# Fitting a nanobody to an EndoU nuclease domain

The surface this nanobody covers combines helices, an exposed strand and a charged loop, with hydrophobic side chains gathered where helix and strand meet. It belongs to a bacterial EndoU nuclease domain-containing protein from Kitasatospora setae.

Target sequence: MLAGNTPVLVHNTGFCLQAANSAVLKAVENPSAFFIKNKHLSFSRGTWAKFDSADIAEVQGWVAQALKSDKAVFMQNGLRDTFKVEVDTGRVIGTQGQTGIRIIVSNDGRVINALPVNP

Starting nanobody: EVQLLESGGGLVQPGGSLRLSCAASGRTDLIKEMGWFRQAPGKGREFVATIERGGGTTYYGDSVKGRFTISRDNSKNTAYLQMNSLRAEDTAVYYCAAGLLIGAYVADENFYLYWGQGTQVTVSS

Every structure and change in binding described here is a prediction, not a measurement. Numbering is sequential along each chain and follows no antibody scheme. All replacements are in the binder, whose recognition loops are CDR1, CDR2 and CDR3. Each variant is built on the best design so far and compared with it.

## L101D and D108W

In CDR3, L101 nestles among the target's A20, N21, V24 and F74, while D108 touches target L17. Are L101D and D108W a help, a hindrance, or neither?

A predicted hindrance, so both are dropped. The variant cannot be placed reliably on the target. Burying a charge among hydrophobic residues is a likely cost, though the bulky tryptophan may contribute.

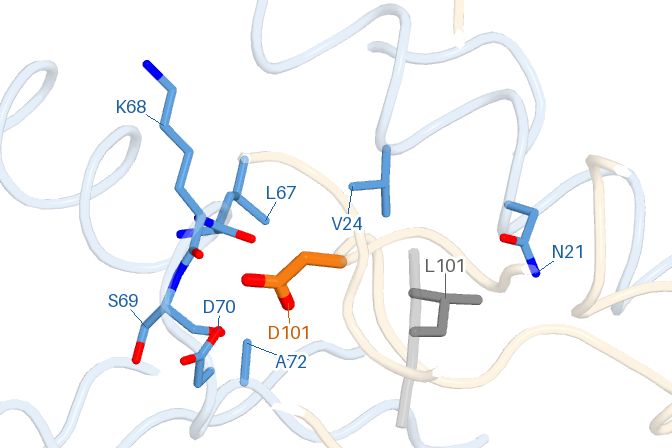
L101D is laid onto the earlier pose near target N21, V24 and A72, with the old side chain gray, the new one orange and target residues blue. The close-ups each come from a single predicted structure, whose polar contacts are dashed; the text goes by what most predictions agree on, which may be fewer bonds.

## Y105N and D108N

Y105 rests against the target's L17 and F74 and hydrogen-bonds to its Q76; D108 also meets L17. Could asparagine at both positions cost the binder some grip?

Yes, the modelled grip loosens, and neither replacement stays. No dependable binding arrangement emerges. Asparagine probably covers this hydrophobic patch less well than an aromatic ring, but the two effects cannot be separated.

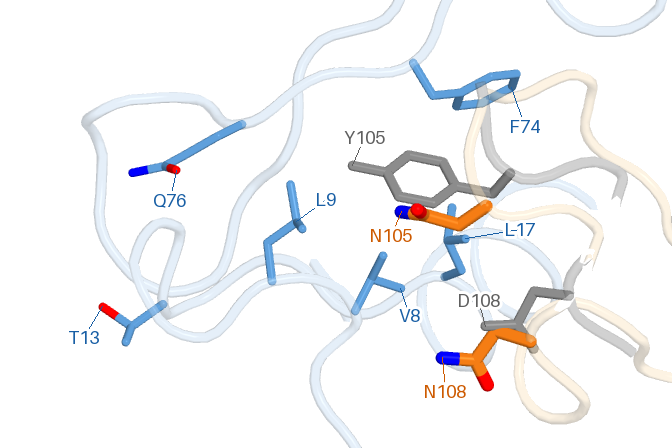
Y105N and D108N are shown with target L17, F74 and Q76.

## L113M

Late in CDR3, L113 leans on the target's helix at N21. Which direction does binding move with L113M?

Upward, in the prediction, making this the best design so far. M113 keeps N21 and reaches target L25. Elsewhere, binder N110 gains contact with target L17, and binder L101 loses target V24. The longer, flexible methionine probably follows the helix surface better than branched leucine.

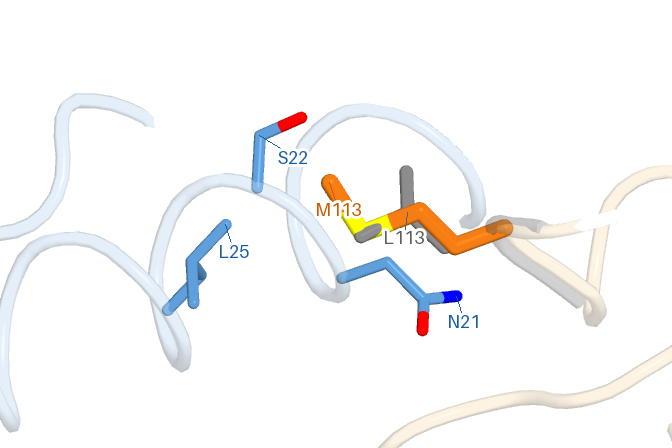
L113M is shown beside target N21, S22 and L25.

## I102S

I102 in CDR3 touches target D70, and its backbone hydrogen-bonds to that of target F74. Is the effect of I102S on affinity positive, negative, or null?

Strongly negative, as computed, so isoleucine stays. The variant's position on the target is uncertain. Serine can make the same backbone bond, which suggests that isoleucine's bulk or its preference for an extended backbone matters.

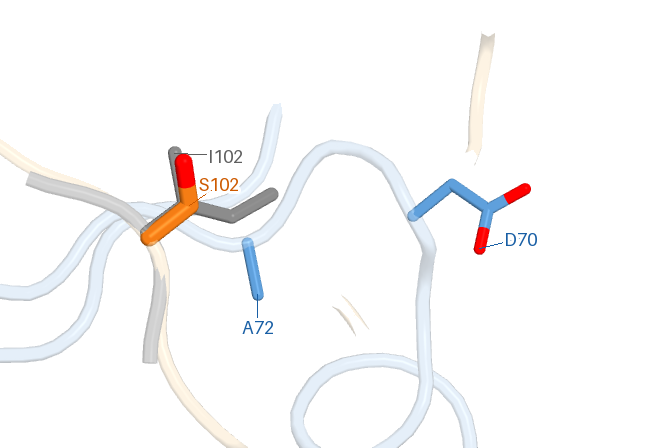
I102S is shown with target D70 and A72.

## G103I and Y105L

G103 only grazes target F74, while Y105 lies against target L17 and F74. What is your verdict on G103I with Y105L: help, hindrance, or neither?

A large predicted hindrance, and the pair is discarded. There is no trustworthy structure to inspect. Isoleucine might crowd the target strand, or leucine might cover less surface than tyrosine.

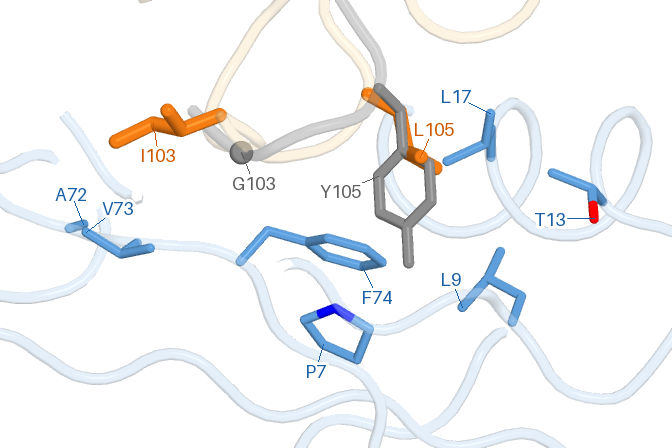
G103I and Y105L are laid onto the earlier pose near target L17, V73 and F74.

## E33I and A104S

Neither E33 in CDR1 nor A104 in CDR3 makes lasting contact with the target. Could E33I with A104S weaken the binder's hold?

No, the predicted hold tightens greatly, and both join L113M in the best design so far. Neither new residue touches the target steadily. Binder K32, however, moves its hydrogen bond from the backbone of target L67 to that of K68 and gains contact with S69 and D70, while binder L101 loses target N21. An indirect effect on loop shape is plausible, but the contacts do not explain so large a gain.

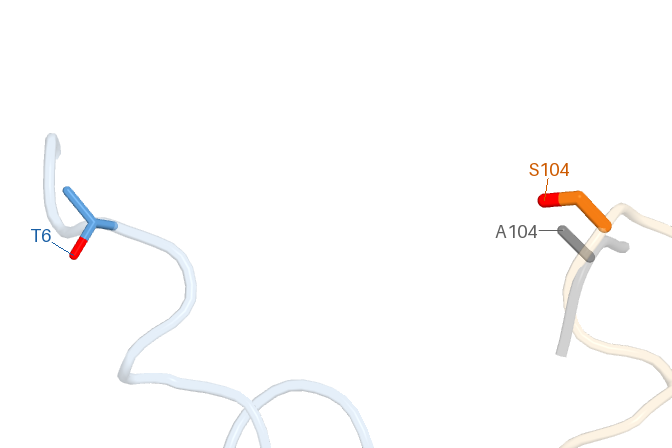
A104S is shown with target T6.

## L30F and L101F

L30 in CDR1 touches target K68, and L101 sits among target A20, V24, A72, F74 and V85. Which way does binding go when both become phenylalanine?

Downward, by prediction, so the leucines remain. F30 adds target L25 and V28, while F101 trades target A72 for N21. A salt bridge forms between binder D29 and target K68, and another breaks between binder R27 and target E29. The larger rings may shift the loops enough to outweigh the added contact.

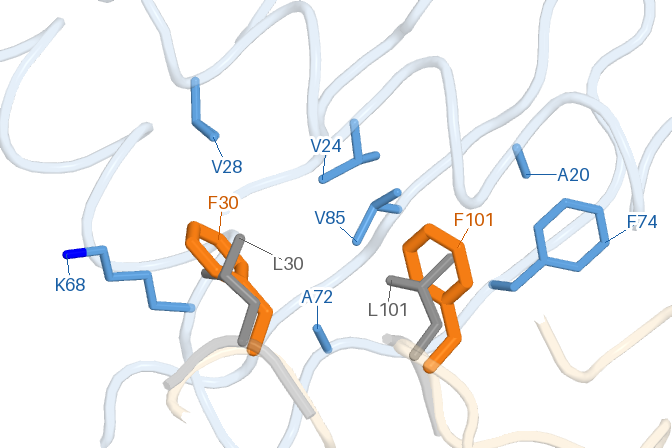
L30F and L101F are shown with target V24, V28, K68 and F74.

## Y105F and N110W

Y105 now contacts target T13, L17 and F74. N110 fits against target G14 and Q18, holding Q18 through a backbone-to-backbone hydrogen bond and further hydrogen bonding. Do Y105F and N110W have a positive, negative, or null effect on affinity?

The computed effect is strongly negative, and neither is kept. F105 trades target T13 for Q76, while W110 touches only Q18, without hydrogen bonds. Losing those bonds is a likely cause, although the missing tyrosine hydroxyl may matter too.

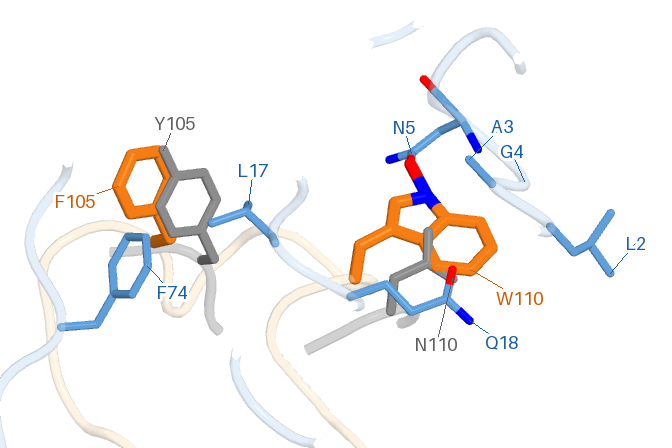
Y105F and N110W are shown with target L17, Q18 and F74.

## F111D

F111 in CDR3 spans target L17 and F74, and its backbone hydrogen-bonds to target N21. Does F111D help, hinder, or do neither?

It hinders predicted binding severely and is rejected. No reliable complex emerges. Aspartate probably fails because it puts a short, charged group where a ring covers hydrophobic surface.

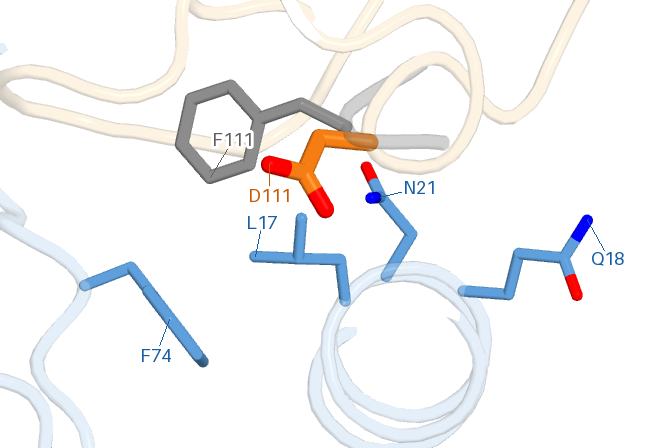
F111D is laid onto the earlier pose beside target L17, N21 and F74.

## R53Q

R53 in CDR2 lies against target D70 and forms a salt bridge with it. Could R53Q cost the binder some grip?

Yes, the modelled grip loosens sharply, so arginine stays. The new contacts are uncertain, but neutral glutamine cannot form a salt bridge, suggesting that the charge pairing helps secure the target's loop.

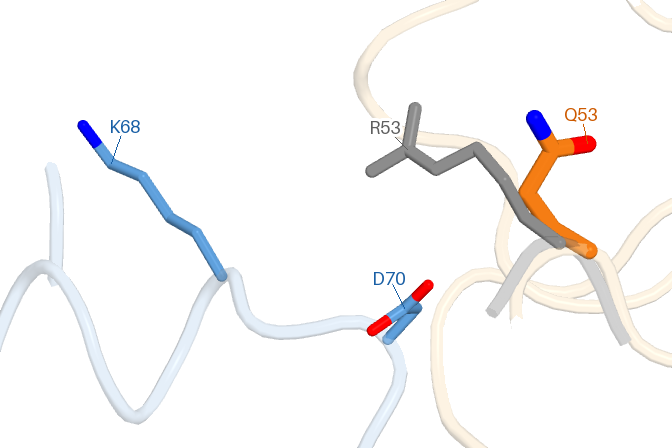
R53Q is shown with target K68 and D70.

## S104A

S104 has no persistent target contact, and this replacement restores the starting alanine. Which direction does binding move with S104A?

Nowhere much; predicted binding stays about flat, and serine is retained. Alanine makes no steady contact either. Because this variant keeps I33, it points to E33I as the source of the earlier large gain.

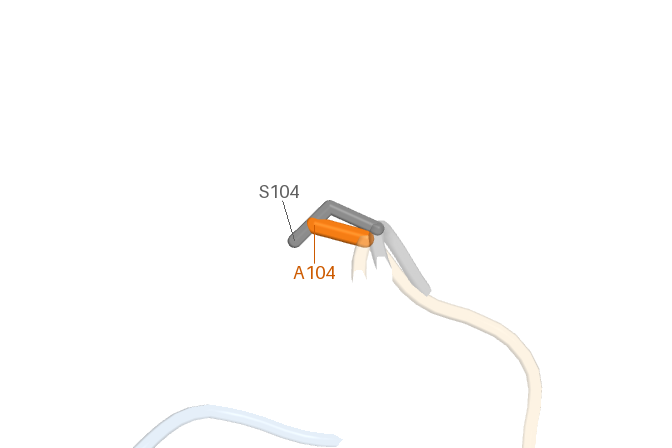
S104A is shown with no target residue close enough to draw.

## A107M

A107 in CDR3 also lacks a steady partner on the target. Is the effect of A107M on affinity positive, negative, or null?

Essentially null in the prediction, and alanine stays. Methionine finds no lasting contact, probably because this position lies away from the interface.

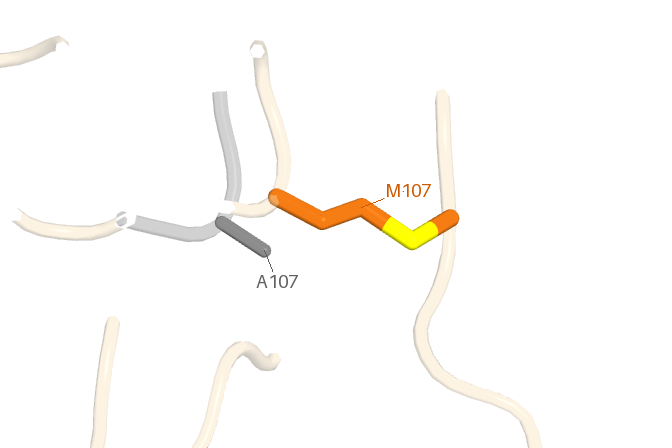
A107M is shown without target residues, as none is nearby.

## G54P and L100K

G54 in CDR2 brushes target D70. L100 in CDR3 rests on target N21 and L25, with a hydrogen bond from its backbone to N21. Are G54P and L100K a help, a hindrance, or neither?

A major predicted hindrance, so both are dropped. The binder's placement becomes unclear. Proline may strain CDR2, lysine may bring a charge against hydrophobic L25, or both may happen.

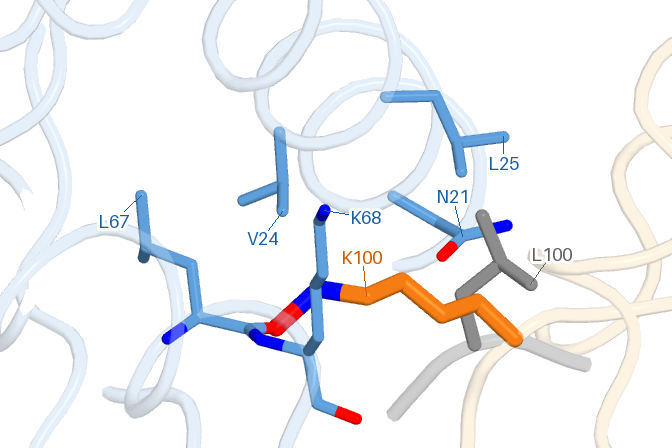
L100K is shown with target N21, V24 and L25.

## K32H

K32 in CDR1 runs along target K68, S69 and D70 and hydrogen-bonds to the K68 backbone. Could K32H loosen the binder's hold?

Yes, the computed hold is far weaker, and lysine remains. No convincing bound arrangement is found. Histidine, shorter and mostly neutral, probably cannot reproduce lysine's reach to the backbone of this loop.

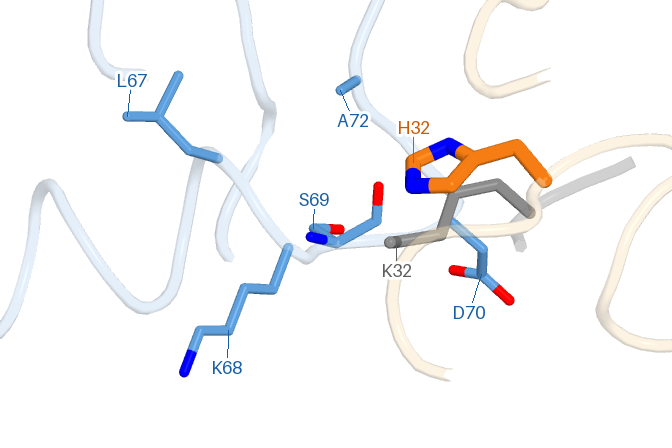
K32H is shown with target L67, K68, S69 and D70.

## G99S and L100K

G99 makes only glancing contact with target N21, while neighbouring L100 engages both N21 and L25. Which way does binding move with G99S and L100K?

Steeply downward, as predicted, and neither is adopted. The contacts cannot be read reliably. L100K is now common to two large losses, which casts suspicion on it, though each variant also replaces a glycine.

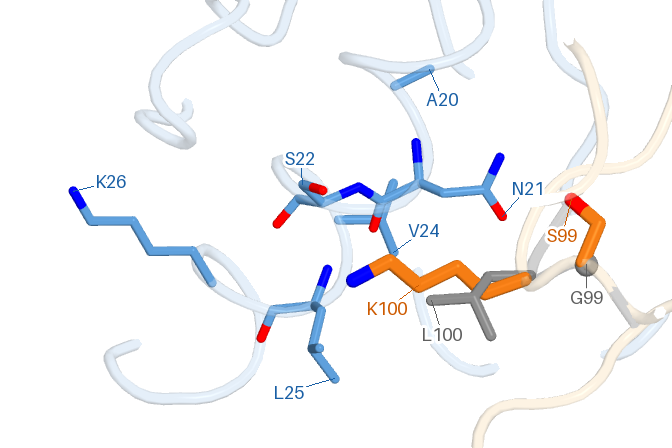
G99S and L100K are laid onto the earlier pose near target N21, V24 and L25.

## G54R

G54 sits at the rim of the interface, just skimming target D70. Is the effect of G54R on affinity positive, negative, or null?

Negative, as modelled, so glycine stays. R54 reaches target D70 and K71, and binder L100 loses contact with target L25. Arginine's positive charge ends up close to that of K71, and the repulsion may outweigh the new contact.

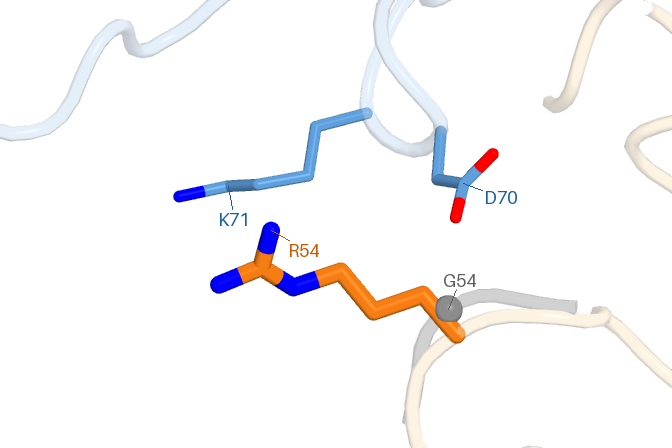
G54R is shown with target D70 and K71.

## L30T

L30 lies against target K68. What is your verdict on L30T: help, hindrance, or neither?

A large hindrance to predicted binding, and leucine is kept. T30 touches target L25 instead of K68. The smaller, more polar threonine probably cannot match leucine's fit against the hydrocarbon stretch of the lysine.

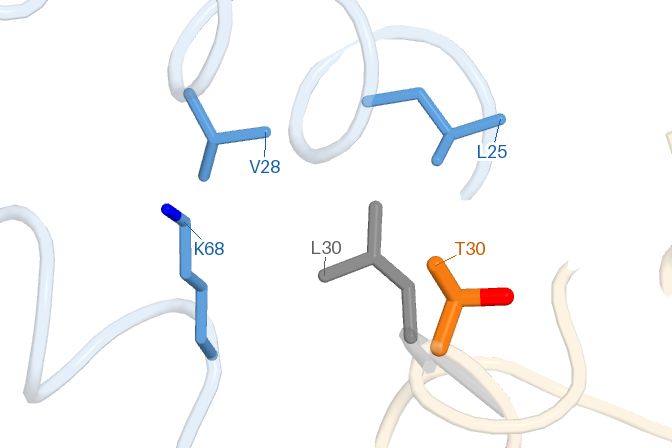
L30T is shown with target L25, V28 and K68.

## I102S with I33 and S104 in place

I102 now touches target K71 and V73, and its backbone pairs with those of target A72 and F74. Could I102S cost the binder some grip in this setting?

Yes, the predicted grip loosens, and isoleucine stays. S102 keeps the backbone hydrogen bonds but loses K71 and V73, while binder L101 loses target A72. Together with the earlier, larger drop, this suggests that the side chain supplies support that backbone pairing alone cannot.

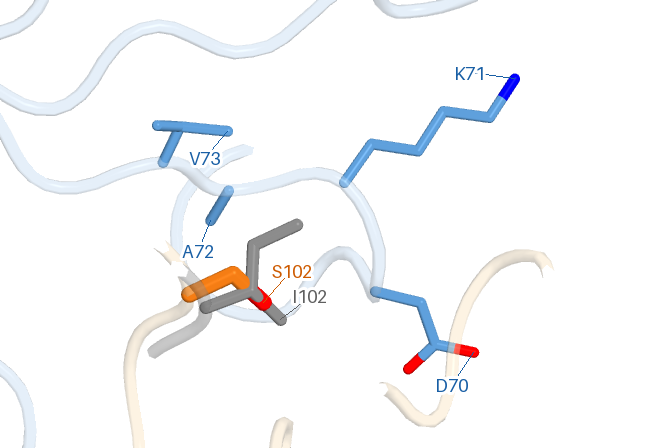
I102S is shown with target K71, A72 and V73.

## E33I, A104S and L113M together

The best design overall carries these three replacements. It is predicted to bind far better than the starting nanobody, with a confidently modelled interface.

Final sequence: EVQLLESGGGLVQPGGSLRLSCAASGRTDLIKIMGWFRQAPGKGREFVATIERGGGTTYYGDSVKGRFTISRDNSKNTAYLQMNSLRAEDTAVYYCAAGLLIGSYVADENFYMYWGQGTQVTVSS

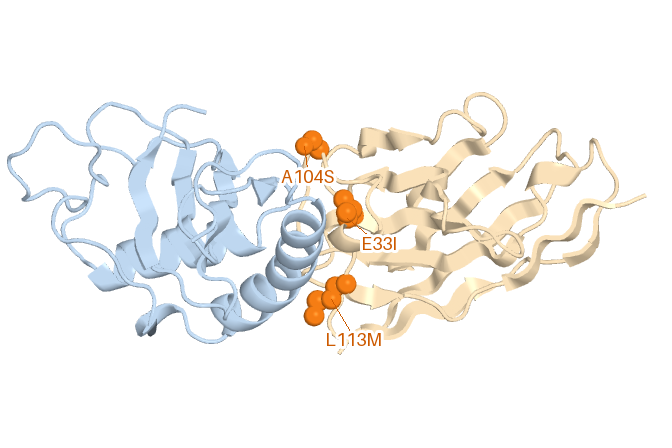
The whole final complex shows the target in pale blue, the binder in pale orange and the side chains from E33I, A104S and L113M as orange spheres.

What does this target want from a binder? The predictions favor a hydrophobic CDR3 across its helix and strand. Binder F111 and Y105 cover target L17 and F74, L101 fits among target A20, V24 and V85, and L100 and flexible M113 meet target N21 and L25. I102 adds hydrophobic bulk to its backbone pairing with the strand, and polar N110 hydrogen-bonds to target Q18. Single replacements support the choices at 102, 111 and 113; the evidence for 100, 101, 105 and 110 comes only from pairs.

At the target's charged loop, the predictions favor long, positive side chains at binder positions 32 and 53, reaching the K68 backbone and D70 respectively. They also favor leucine at 30 and isoleucine over glutamate at 33, apparently through an indirect effect. The replacements tried alone at 104 and 107 make little difference.

They disfavor charges on the hydrophobic patch, small polar residues at binder positions 30 and 102, paired phenylalanines at 30 and 101, and arginine at 54 beside the target's K71.